User: The target is a Peptidase S24/S26A/S26B/S26C domain-containing protein from Pseudomonadota, and the binder is a nanobody. Residues are numbered sequentially along each chain.
Target sequence: MTGNQEHAEIKSCAEAEPYALRVIGDSMAPEFLEGHILIVDPAMPPQHGAYVIIDYQGETTFRQFILENGRKFLKALNSAYPVVELVENYSMRGVVVQRASRRRKDHKHYY
Starting nanobody, the first template: EVQLVESGGGLVQAGGSLRLSCVASGITIENKFIAWYRQPPGNERDWVATIYKTLTVYADSVKGRFTVSRDNAKNTLYLQMNSLEPEDTATYYCWDTKNKIWGQGTLVTVSS

Co-folded model of the target and the binder:
Amino acid sequence: MTGNQEHAEIKSCAEAEPYALRVIGDSMAPEFLEGHILIVDPAMPPQHGAYVIIDYQGETTFRQFILENGRKFLKALNSAYPVVELVENYSMRGVVVQRASRRRKDHKHYY
Amino acid sequence: EVQLVESGGGLVQAGGSLRLSCVASGITIENKFIAWYRQPPGNERDWVATIYKTLTVYADSVKGRFTVSRDNAKNTLYLQMNSLEPEDTATYYCWDTKNKIWGQGTLVTVSS
Repeated sequence: MTGNQEHAEIKSCAEAEPYALRVIGDSMAPEFLEGHILIVDPAMPPQHGAYVIIDYQGETTFRQFILENGRKFLKALNSAYPVVELVENYSMRGVVVQRASRRRKDHKHYY
Repeated sequence: EVQLVESGGGLVQAGGSLRLSCVASGITIENKFIAWYRQPPGNERDWVATIYKTLTVYADSVKGRFTVSRDNAKNTLYLQMNSLEPEDTATYYCWDTKNKIWGQGTLVTVSS
């Protein structure tokens, strides 16, 4: 299942530059809800527990990156979604460094 | 000590423009998350915009009218506000989200 991200407005050549996506759907609920805006930095290296935008097996998804005993997994925070092991090539689109929202109490850093 | 100081607020007619400044000290704003918030009278503080590296992100209510920019040499963040509406009346704050530091705010009043 593909991730539930709205297309970000892109005004520049942004392969290494940060960008924004709007959360759509519930795959990363309850931490990330529709209406939240993700600030994503492609230059940040993913570490265990990082939230990532990632291309894998023809799909772009928003997941938590898990490193365990040399194995790599994509985990949705909503338990209704399966954990996927990264056993083939993948392309990191960036690490989520902030959740922005209308209210300050709903903003959160992730780096 | 980290400090943020807003300025440039004032009284402006609807349809007008105003530029706010946020001068930072104790941190370098280059590559930092700095945000603008506003607090309308009697209401909670609402997010307006964020700058991070080359990215600027805006609340839907101000998109297309407000622009954030940064002058790294002056360690200053700007908020250019165009096509102002009475609903934009608020005290405007800059906010360093990592250090959790607010400025003292600058009042913008938009008259009809």
Every structure and every binding outcome discussed here is computed from models of the two proteins together; none has been measured. The first mutation is Tyr52Arg, in CDR2. What does Tyr52 do in the template, and how does the variant fare?

Advisor: The binder's Tyr52 lies against the target's Pro18, Ile39, Asp41 and Val97, and it also hydrogen-bonds to Asp41. Tyr52Arg is computed to be unfavorable, so the template stays as it is. The model gives no reliable placement for Arg52, so its new contacts can't be read. A likely reason is that arginine, though it could pair with Asp41 by charge, gives up the aromatic ring that covers the nonpolar neighbors.

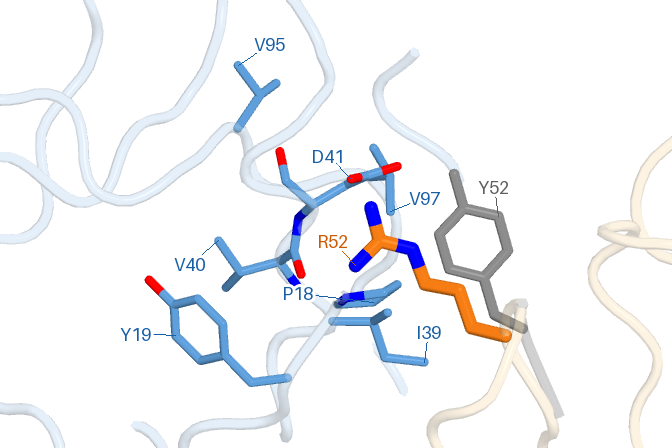
Tyr52Arg laid onto the earlier design's pose, with the old side chain in gray, the new one in orange and target residues, including Pro18, Ile39, Asp41 and Val97, in blue. Only one of the repeated predictions is pictured each time, with dashes for its possible hydrogen bonds; the discussion ignores those that don't recur across predictions.

User: Leu55Val is a smaller change, also in CDR2. What does the leucine touch?

Advisor: Leu55 rests on Pro18, Tyr19 and Ile39 of the target, a largely nonpolar patch. The calculation disfavors the variant, and leucine is kept. Where Val55 would settle is uncertain in the model. Valine is just as greasy but shorter, so the probable cost is lost reach into that patch.

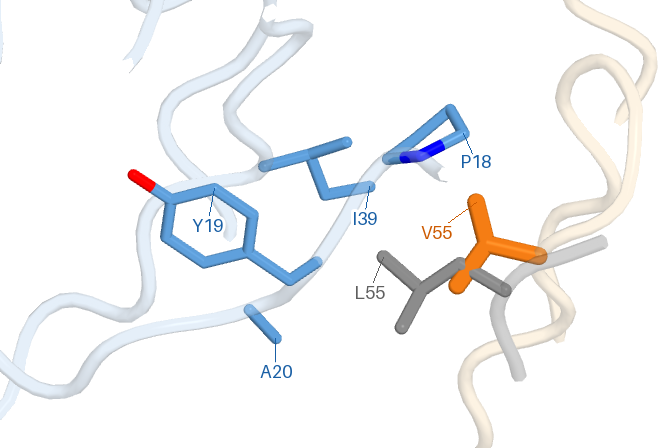
Leu55Val beside target residues Pro18, Tyr19, Ala20 and Ile39.

User: Back to position 52, this time with Tyr52Trp. That keeps an aromatic ring facing Pro18, Ile39, Asp41 and Val97. Is that enough?

Advisor: Not according to the prediction: predicted affinity is lower, and the template again keeps Tyr52. No trustworthy pose emerges for Trp52. Tryptophan is larger and lacks tyrosine's hydroxyl, so it may fit less well and may not replace the hydrogen bond to Asp41. The result suggests that aromaticity alone doesn't meet the need here.

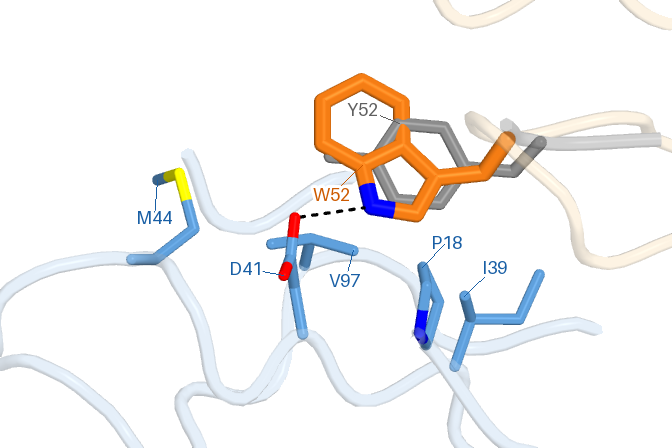
Tyr52Trp beside target residues Pro18, Ile39, Asp41, Met44 and Val97.

User: Consider Val57Tyr, near the end of CDR2. What surrounds the valine, and what happens when it becomes tyrosine?

Advisor: Val57 touches the target's Ala20, Ile37 and Ile39, all nonpolar. With tyrosine there, the modelled interface deteriorates, and the mutation is not carried forward. The new side chain has no dependable position in the model. Bulk is the plausible problem: a small nonpolar side chain suits these neighbors, while tyrosine needs far more room and brings a polar group.

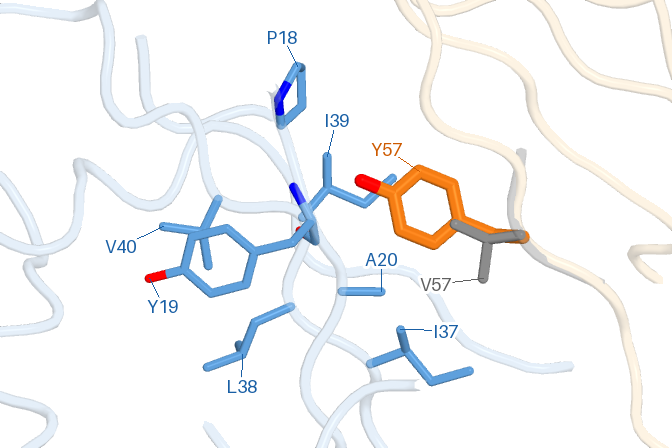
Val57Tyr laid onto the earlier design's pose, near target residues Ala20, Ile37, Leu38 and Ile39.

User: Now CDR3. Trp95Arg replaces a large aromatic with a positive charge. What is Trp95 doing?

Advisor: Trp95 lies against the target's Arg104. The variant is predicted to be advantageous, so Arg95 enters the template. Yet Arg95 forms no lasting contact with the target, and a positive charge near Arg104 would not normally be expected to help. The contacts therefore don't explain the gain; they show only that the tryptophan's contact with Arg104 is dispensable in the prediction.

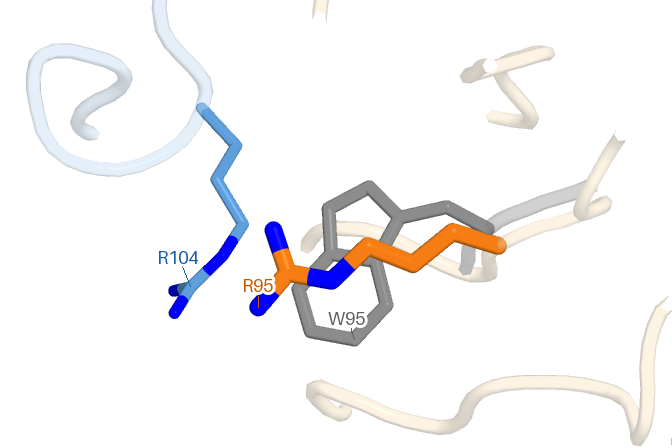
Trp95Arg near the target's Arg104.

User: With Arg95 in the template, two mutations come together: Phe33Arg in CDR1 and Tyr52Leu in CDR2. What do the old residues hold?

Advisor: Phe33 covers Ile39, Val97, Gln98 and His109 on the target. Tyr52 still contacts Pro18, Ile39, Asp41 and Val97, with its hydrogen bond to Asp41. The pair is predicted to be strongly damaging, and both original residues stay. Neither new side chain can be placed with confidence. Leucine can't make tyrosine's side-chain hydrogen bond, which may contribute, but the double variant can't show how much each mutation costs.

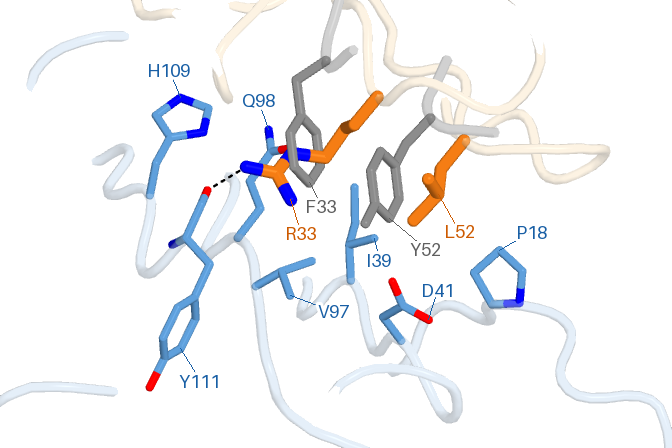
Phe33Arg and Tyr52Leu near target residues Pro18, Ile39, Asp41, Val97, Gln98, His109 and Tyr111.

User: Another pair: Phe33Asp in CDR1 with Lys98Tyr in CDR3. What does Lys98 contribute in the current template?

Advisor: Lys98 touches the target's His109 and makes a hydrogen bond to it through its own backbone, while its side chain hydrogen-bonds to the backbone of Tyr111. Phe33 keeps its contacts with Ile39, Val97, Gln98 and His109. Together, the two mutations are computed to be favorable, and both join the template.

Asp33 now hydrogen-bonds to Gln98 and Tyr111, whereas Tyr98 only grazes Tyr111. Elsewhere, the binder's Arg45 gains a backbone-to-backbone hydrogen bond with Arg104, and Trp47 trades contact with Arg102 for contact with Ala100. Asp33's polar contacts are a plausible source of the gain, but this variant alone can't divide the credit.

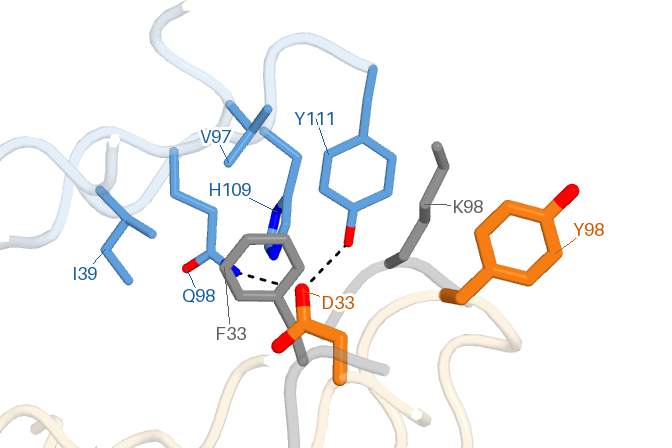
Phe33Asp and Lys98Tyr near target residues Ile39, Val97, Gln98, His109 and Tyr111.

User: Tyr98 can then be tested by itself with Tyr98Arg. Does it matter that the tyrosine has only that light contact with Tyr111?

Advisor: The mutation is predicted to be tolerated, with essentially no change, so the template keeps Tyr98. Arg98 does gain a hydrogen bond from its side chain to the backbone of the target's Tyr111. That extra bond brings no predicted benefit, perhaps because the target surface nearby is already rich in positive charge. Position 98 looks permissive between these two residues.

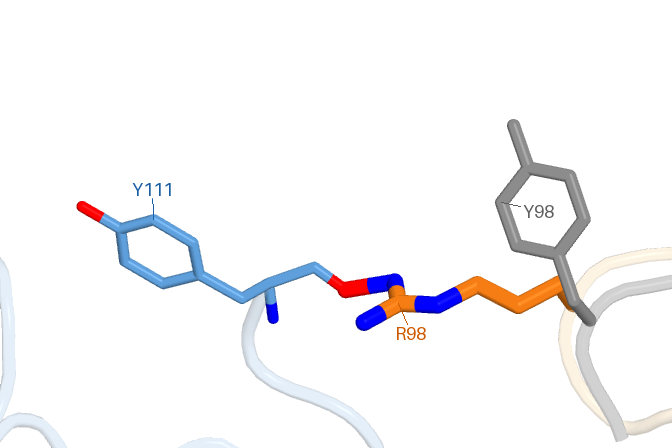
Tyr98Arg near the target's Tyr111.

User: Asp33Gly removes the side chain that arrived with the earlier pair. Asp33 hydrogen-bonds to Gln98 and Tyr111. What does the calculation say about losing it?

Advisor: Predicted affinity is much lower, and Asp33 stays. Gly33 has no lasting contact with the target. The binder's Thr50 picks up contact with Ile39 and a hydrogen bond to Gln98, but Asp46 loses its salt bridge with the target's Arg102. Glycine has no side chain with which to replace aspartate's hydrogen bonds, which is the simplest reading. This single mutation supports a real role for Asp33 in the modelled interface.

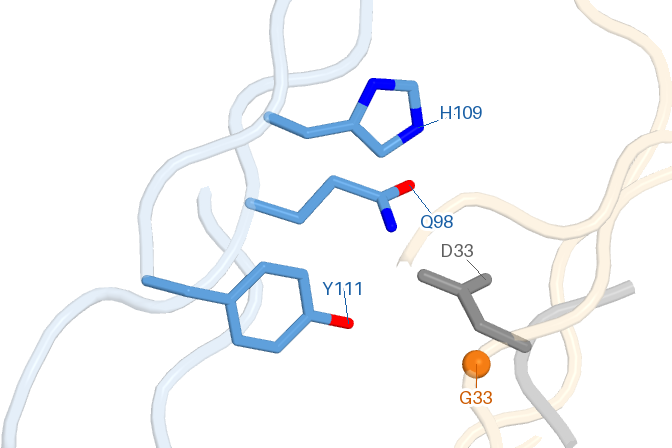
Asp33Gly near target residues Gln98, His109 and Tyr111.

User: Leu55Pro returns to the CDR2 leucine that contacts Pro18, Tyr19 and Ile39. Proline is nonpolar too. Does it serve?

Advisor: The calculation strongly disfavors it, so Leu55 remains. The model offers no settled pose for Pro55. Proline is more compact than leucine and also restricts the backbone, so it may both reach less of the patch and disturb the loop. Being nonpolar is evidently not sufficient at this position.

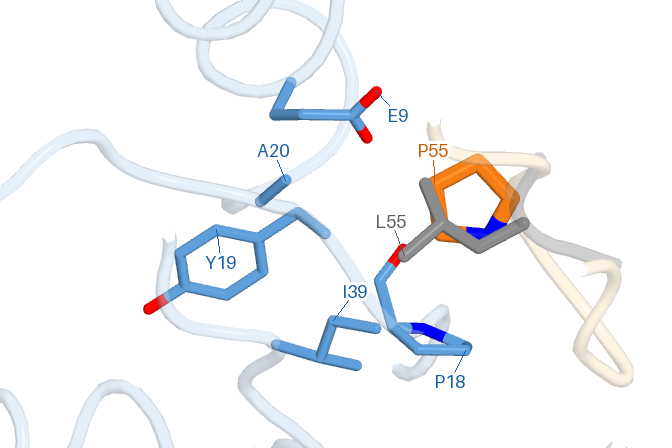
Leu55Pro laid onto the earlier design's pose, near target residues Pro18, Tyr19, Ala20 and Ile39.

User: Tyr58Thr sits close by, at the end of CDR2. What does Tyr58 touch, and what follows from shrinking it?

Advisor: Tyr58 makes only marginal contact with the target's Ile37. The variant is favored by the calculation, and Thr58 is carried forward. Thr58 has no steady contact of its own, so the interface contacts give no direct reason for the improvement. What can be said is that little was at stake: the tyrosine was contributing almost nothing visible to the interface.

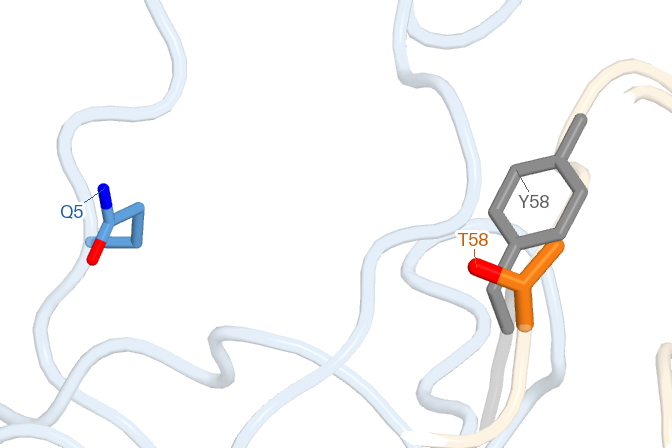
Tyr58Thr, with the target's Gln5 drawn nearby.

User: Tyr52Ser keeps a hydroxyl but drops the ring. Tyr52 still contacts Pro18, Ile39, Asp41 and Val97 and hydrogen-bonds to Asp41. How does serine do?

Advisor: It is predicted to be severely damaging, and the template retains Tyr52. Ser52 can't be positioned reliably. Serine is too small to cover what tyrosine covers, even though it can still hydrogen-bond. Set beside the tryptophan variant, this suggests that the position needs the ring and the hydroxyl together, at tyrosine's size.

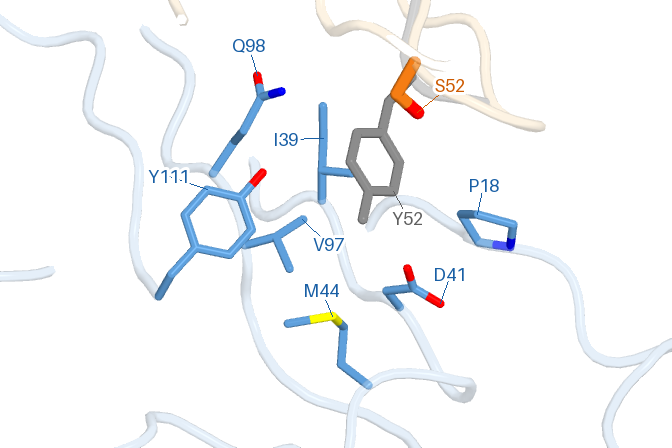
Tyr52Ser laid onto the earlier design's pose, near target residues Pro18, Ile39, Asp41 and Val97.

User: A double variant combines Asp33Gly with Leu55Val. In the present template, Asp33 hydrogen-bonds to Gln98 and Leu55 contacts Pro18, Tyr19 and Ile39. What is the result?

Advisor: The modelled interface deteriorates sharply, and neither mutation is kept. No firm placement is available for either new residue. The variant removes a polar side chain in CDR1 and shortens a nonpolar one in CDR2. Each mutation was also unfavorable alone, on earlier templates, so the combined loss is consistent, though its shares can't be separated here.

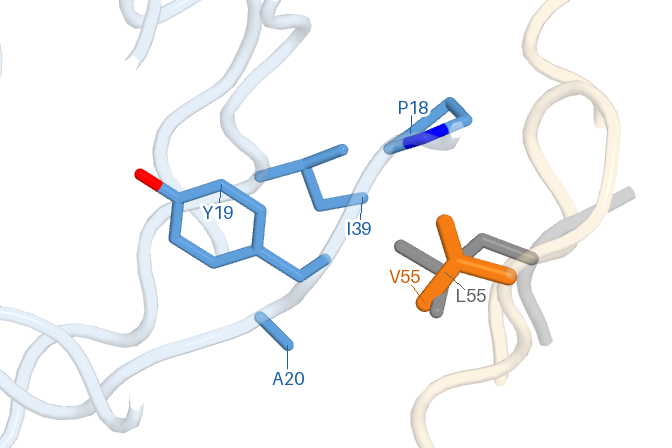
Leu55Val, from the double variant with Asp33Gly, near target residues Pro18, Tyr19, Ala20 and Ile39.

User: Leu55Tyr goes the other way in size at position 55. Could a larger ring make more of Pro18, Tyr19 and Ile39, which leucine already touches?

Advisor: The prediction says no: the mutation is computed to be highly unfavorable, and leucine stays. Tyr55 has no credible pose from which to read contacts. Its bulk and polar hydroxyl probably suit the space poorly. Since valine and proline also fared worse, leucine's intermediate size appears to matter as much as its nonpolar character.

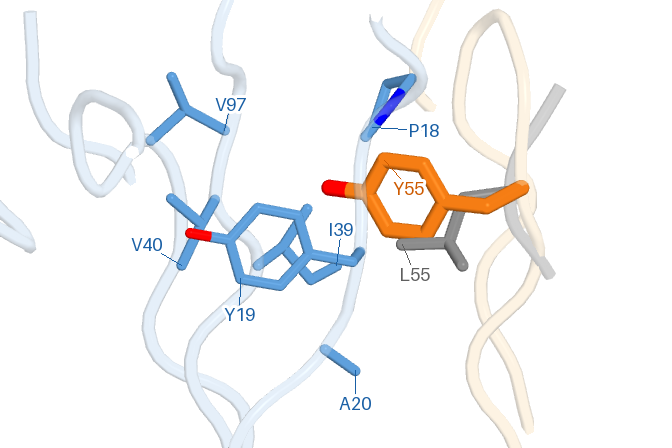
Leu55Tyr laid onto the earlier design's pose, near target residues Pro18, Tyr19, Ala20 and Ile39.

User: Another double variant pairs Asp33Leu with Leu55Gln. It puts a nonpolar residue where Asp33 bonds to Gln98, and a polar one where Leu55 meets Pro18, Tyr19 and Ile39. What happens?

Advisor: Predicted affinity is far lower, so Asp33 and Leu55 both remain. The new contacts are unresolved. Leu33 can't make aspartate's side-chain hydrogen bond, and Gln55 sets a polar group against a mostly nonpolar patch. Both swaps run against the local chemistry, but the pair doesn't reveal which does more harm.

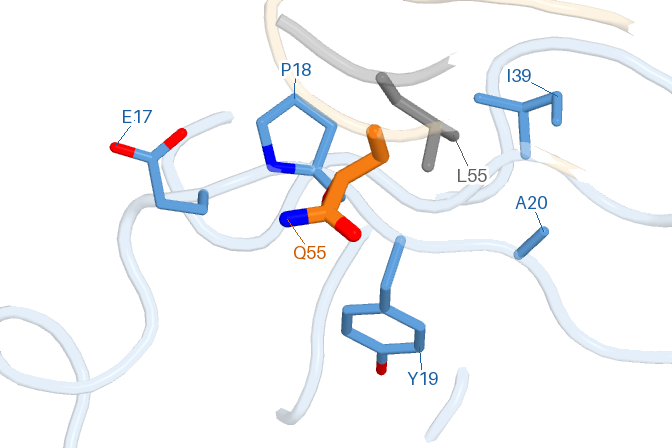
Leu55Gln, from the double variant with Asp33Leu, near target residues Glu17, Pro18, Tyr19, Ala20 and Ile39.

User: Thr50Pro is at the start of CDR2. Does Thr50 have much to lose?

Advisor: By contacts, little: Thr50 only brushes the target's Ile39, Gln98 and His107. Even so, the variant is predicted to be heavily damaging, and Thr50 is retained. Pro50 has no clear position in the model. Those slight contacts don't readily account for so large a loss. Proline's restriction of the backbone may instead disturb the loop that carries Tyr52 and Leu55.

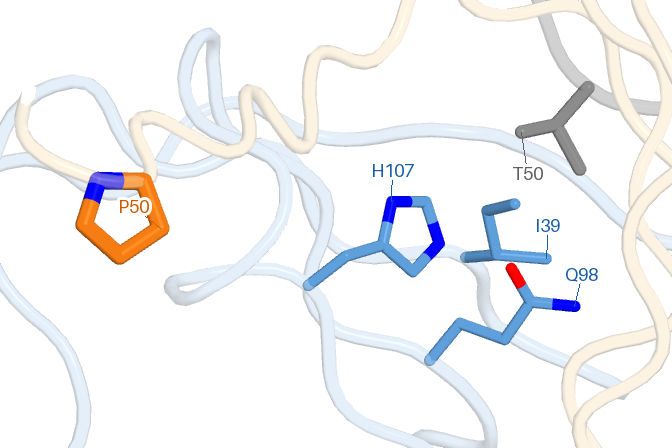
Thr50Pro laid onto the earlier design's pose, near target residues Ile39, Gln98 and His107.

User: Thr97Glu brings a negative charge into CDR3. What does the threonine do beforehand?

Advisor: Thr97 touches the target's His109 and hydrogen-bonds to it. The variant is predicted to be advantageous, and Glu97 enters the template. Glu97 keeps the contact with His109 but not the hydrogen bond. Elsewhere, the binder's Glu44 gains a salt bridge with Lys105, while Asp46 loses its contact with Arg102. A negative charge plausibly suits this strongly basic stretch of the target, although Glu97 itself forms no salt bridge in the model.

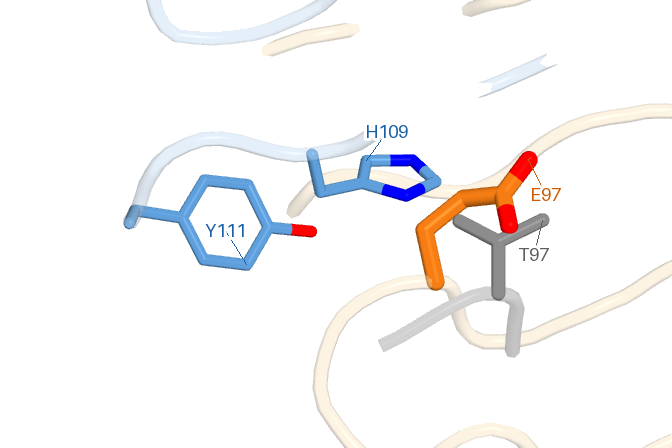
Thr97Glu near target residues His109 and Tyr111.

User: Leu55Tyr is tried again, now together with Glu97Tyr. Leu55 holds its place on Pro18, Tyr19 and Ile39, and Glu97 rests on His109. How does this pair fare?

Advisor: It is strongly disfavored by the calculation, and the template is unchanged. Neither tyrosine can be located with confidence. Leu55Tyr was already very unfavorable by itself, so an ill-fitting side chain at 55 could account for much of the loss. The effect of Glu97Tyr remains unknown.

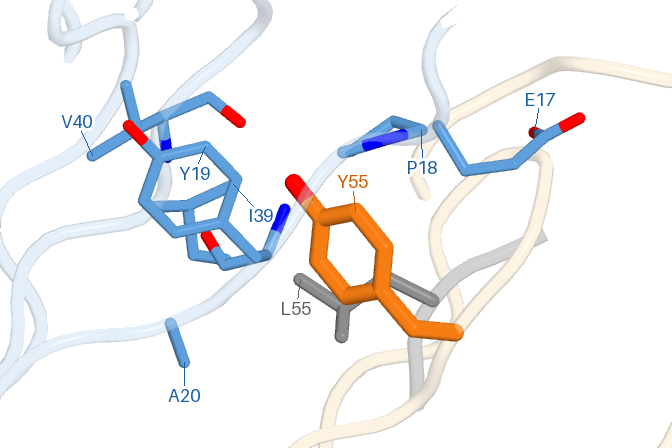
Leu55Tyr, from the double variant with Glu97Tyr, laid onto the earlier design's pose near target residues Pro18, Tyr19, Ala20 and Ile39.

User: Which design stands as the overall best, and what does it carry?

Advisor: It is the template holding Phe33Asp, Trp95Arg, Lys98Tyr, Thr97Glu and Tyr58Thr. Its predicted affinity is much higher than that of the starting nanobody, and its modelled interface is confident.
Final nanobody: EVQLVESGGGLVQAGGSLRLSCVASGITIENKDIAWYRQPPGNERDWVATIYKTLTVTADSVKGRFTVSRDNAKNTLYLQMNSLEPEDTATYYCRDEYNKIWGQGTLVTVSS

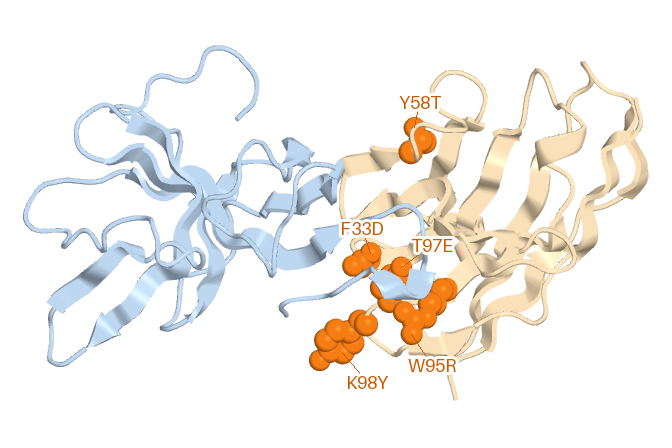
The whole final complex, with the target in pale blue, the binder in pale orange and the side chains that differ from the start shown as orange spheres.

User: What, then, does this target want from a binder?

Advisor: The predictions favor a CDR2 that matches a mostly nonpolar patch closely. Position 52 calls for tyrosine, whose ring covers Pro18, Ile39 and Val97 while it hydrogen-bonds to Asp41; arginine, tryptophan and serine all fared worse. Position 55 calls for leucine against Pro18, Tyr19 and Ile39: avoid shortening it to valine, stiffening it to proline or enlarging it to tyrosine. Glutamine also looks a poor choice, though it was tested only alongside another mutation. Position 57 favors small, nonpolar valine over tyrosine, and position 50 should not be proline.

In CDR1, the predictions favor aspartate at 33, where it hydrogen-bonds to Gln98 and Tyr111. Losing it to glycine is very costly, though its advantage over phenylalanine was seen only together with Lys98Tyr.

CDR3 is more open to change. Glutamate is favored over threonine at 97, beside His109, and arginine over tryptophan at 95, for reasons the contacts don't reveal. Position 98 accepts tyrosine or arginine about equally. At the edge of CDR2, threonine is favored over tyrosine at 58, again without a clear cause.

The target also presents a basic surface, and the final model meets it with acidic framework residues: Glu44 pairs with Arg103 and Lys105, Asp46 with Arg102, and Asp60 with Arg22. Lys53 in CDR2 does the reverse, pairing with Asp41. None of these four was mutated, so their importance is inferred from contacts alone. Keeping such charge pairs is sensible, as is avoiding changes that disturb the fit around Tyr52, Leu55 and Asp33.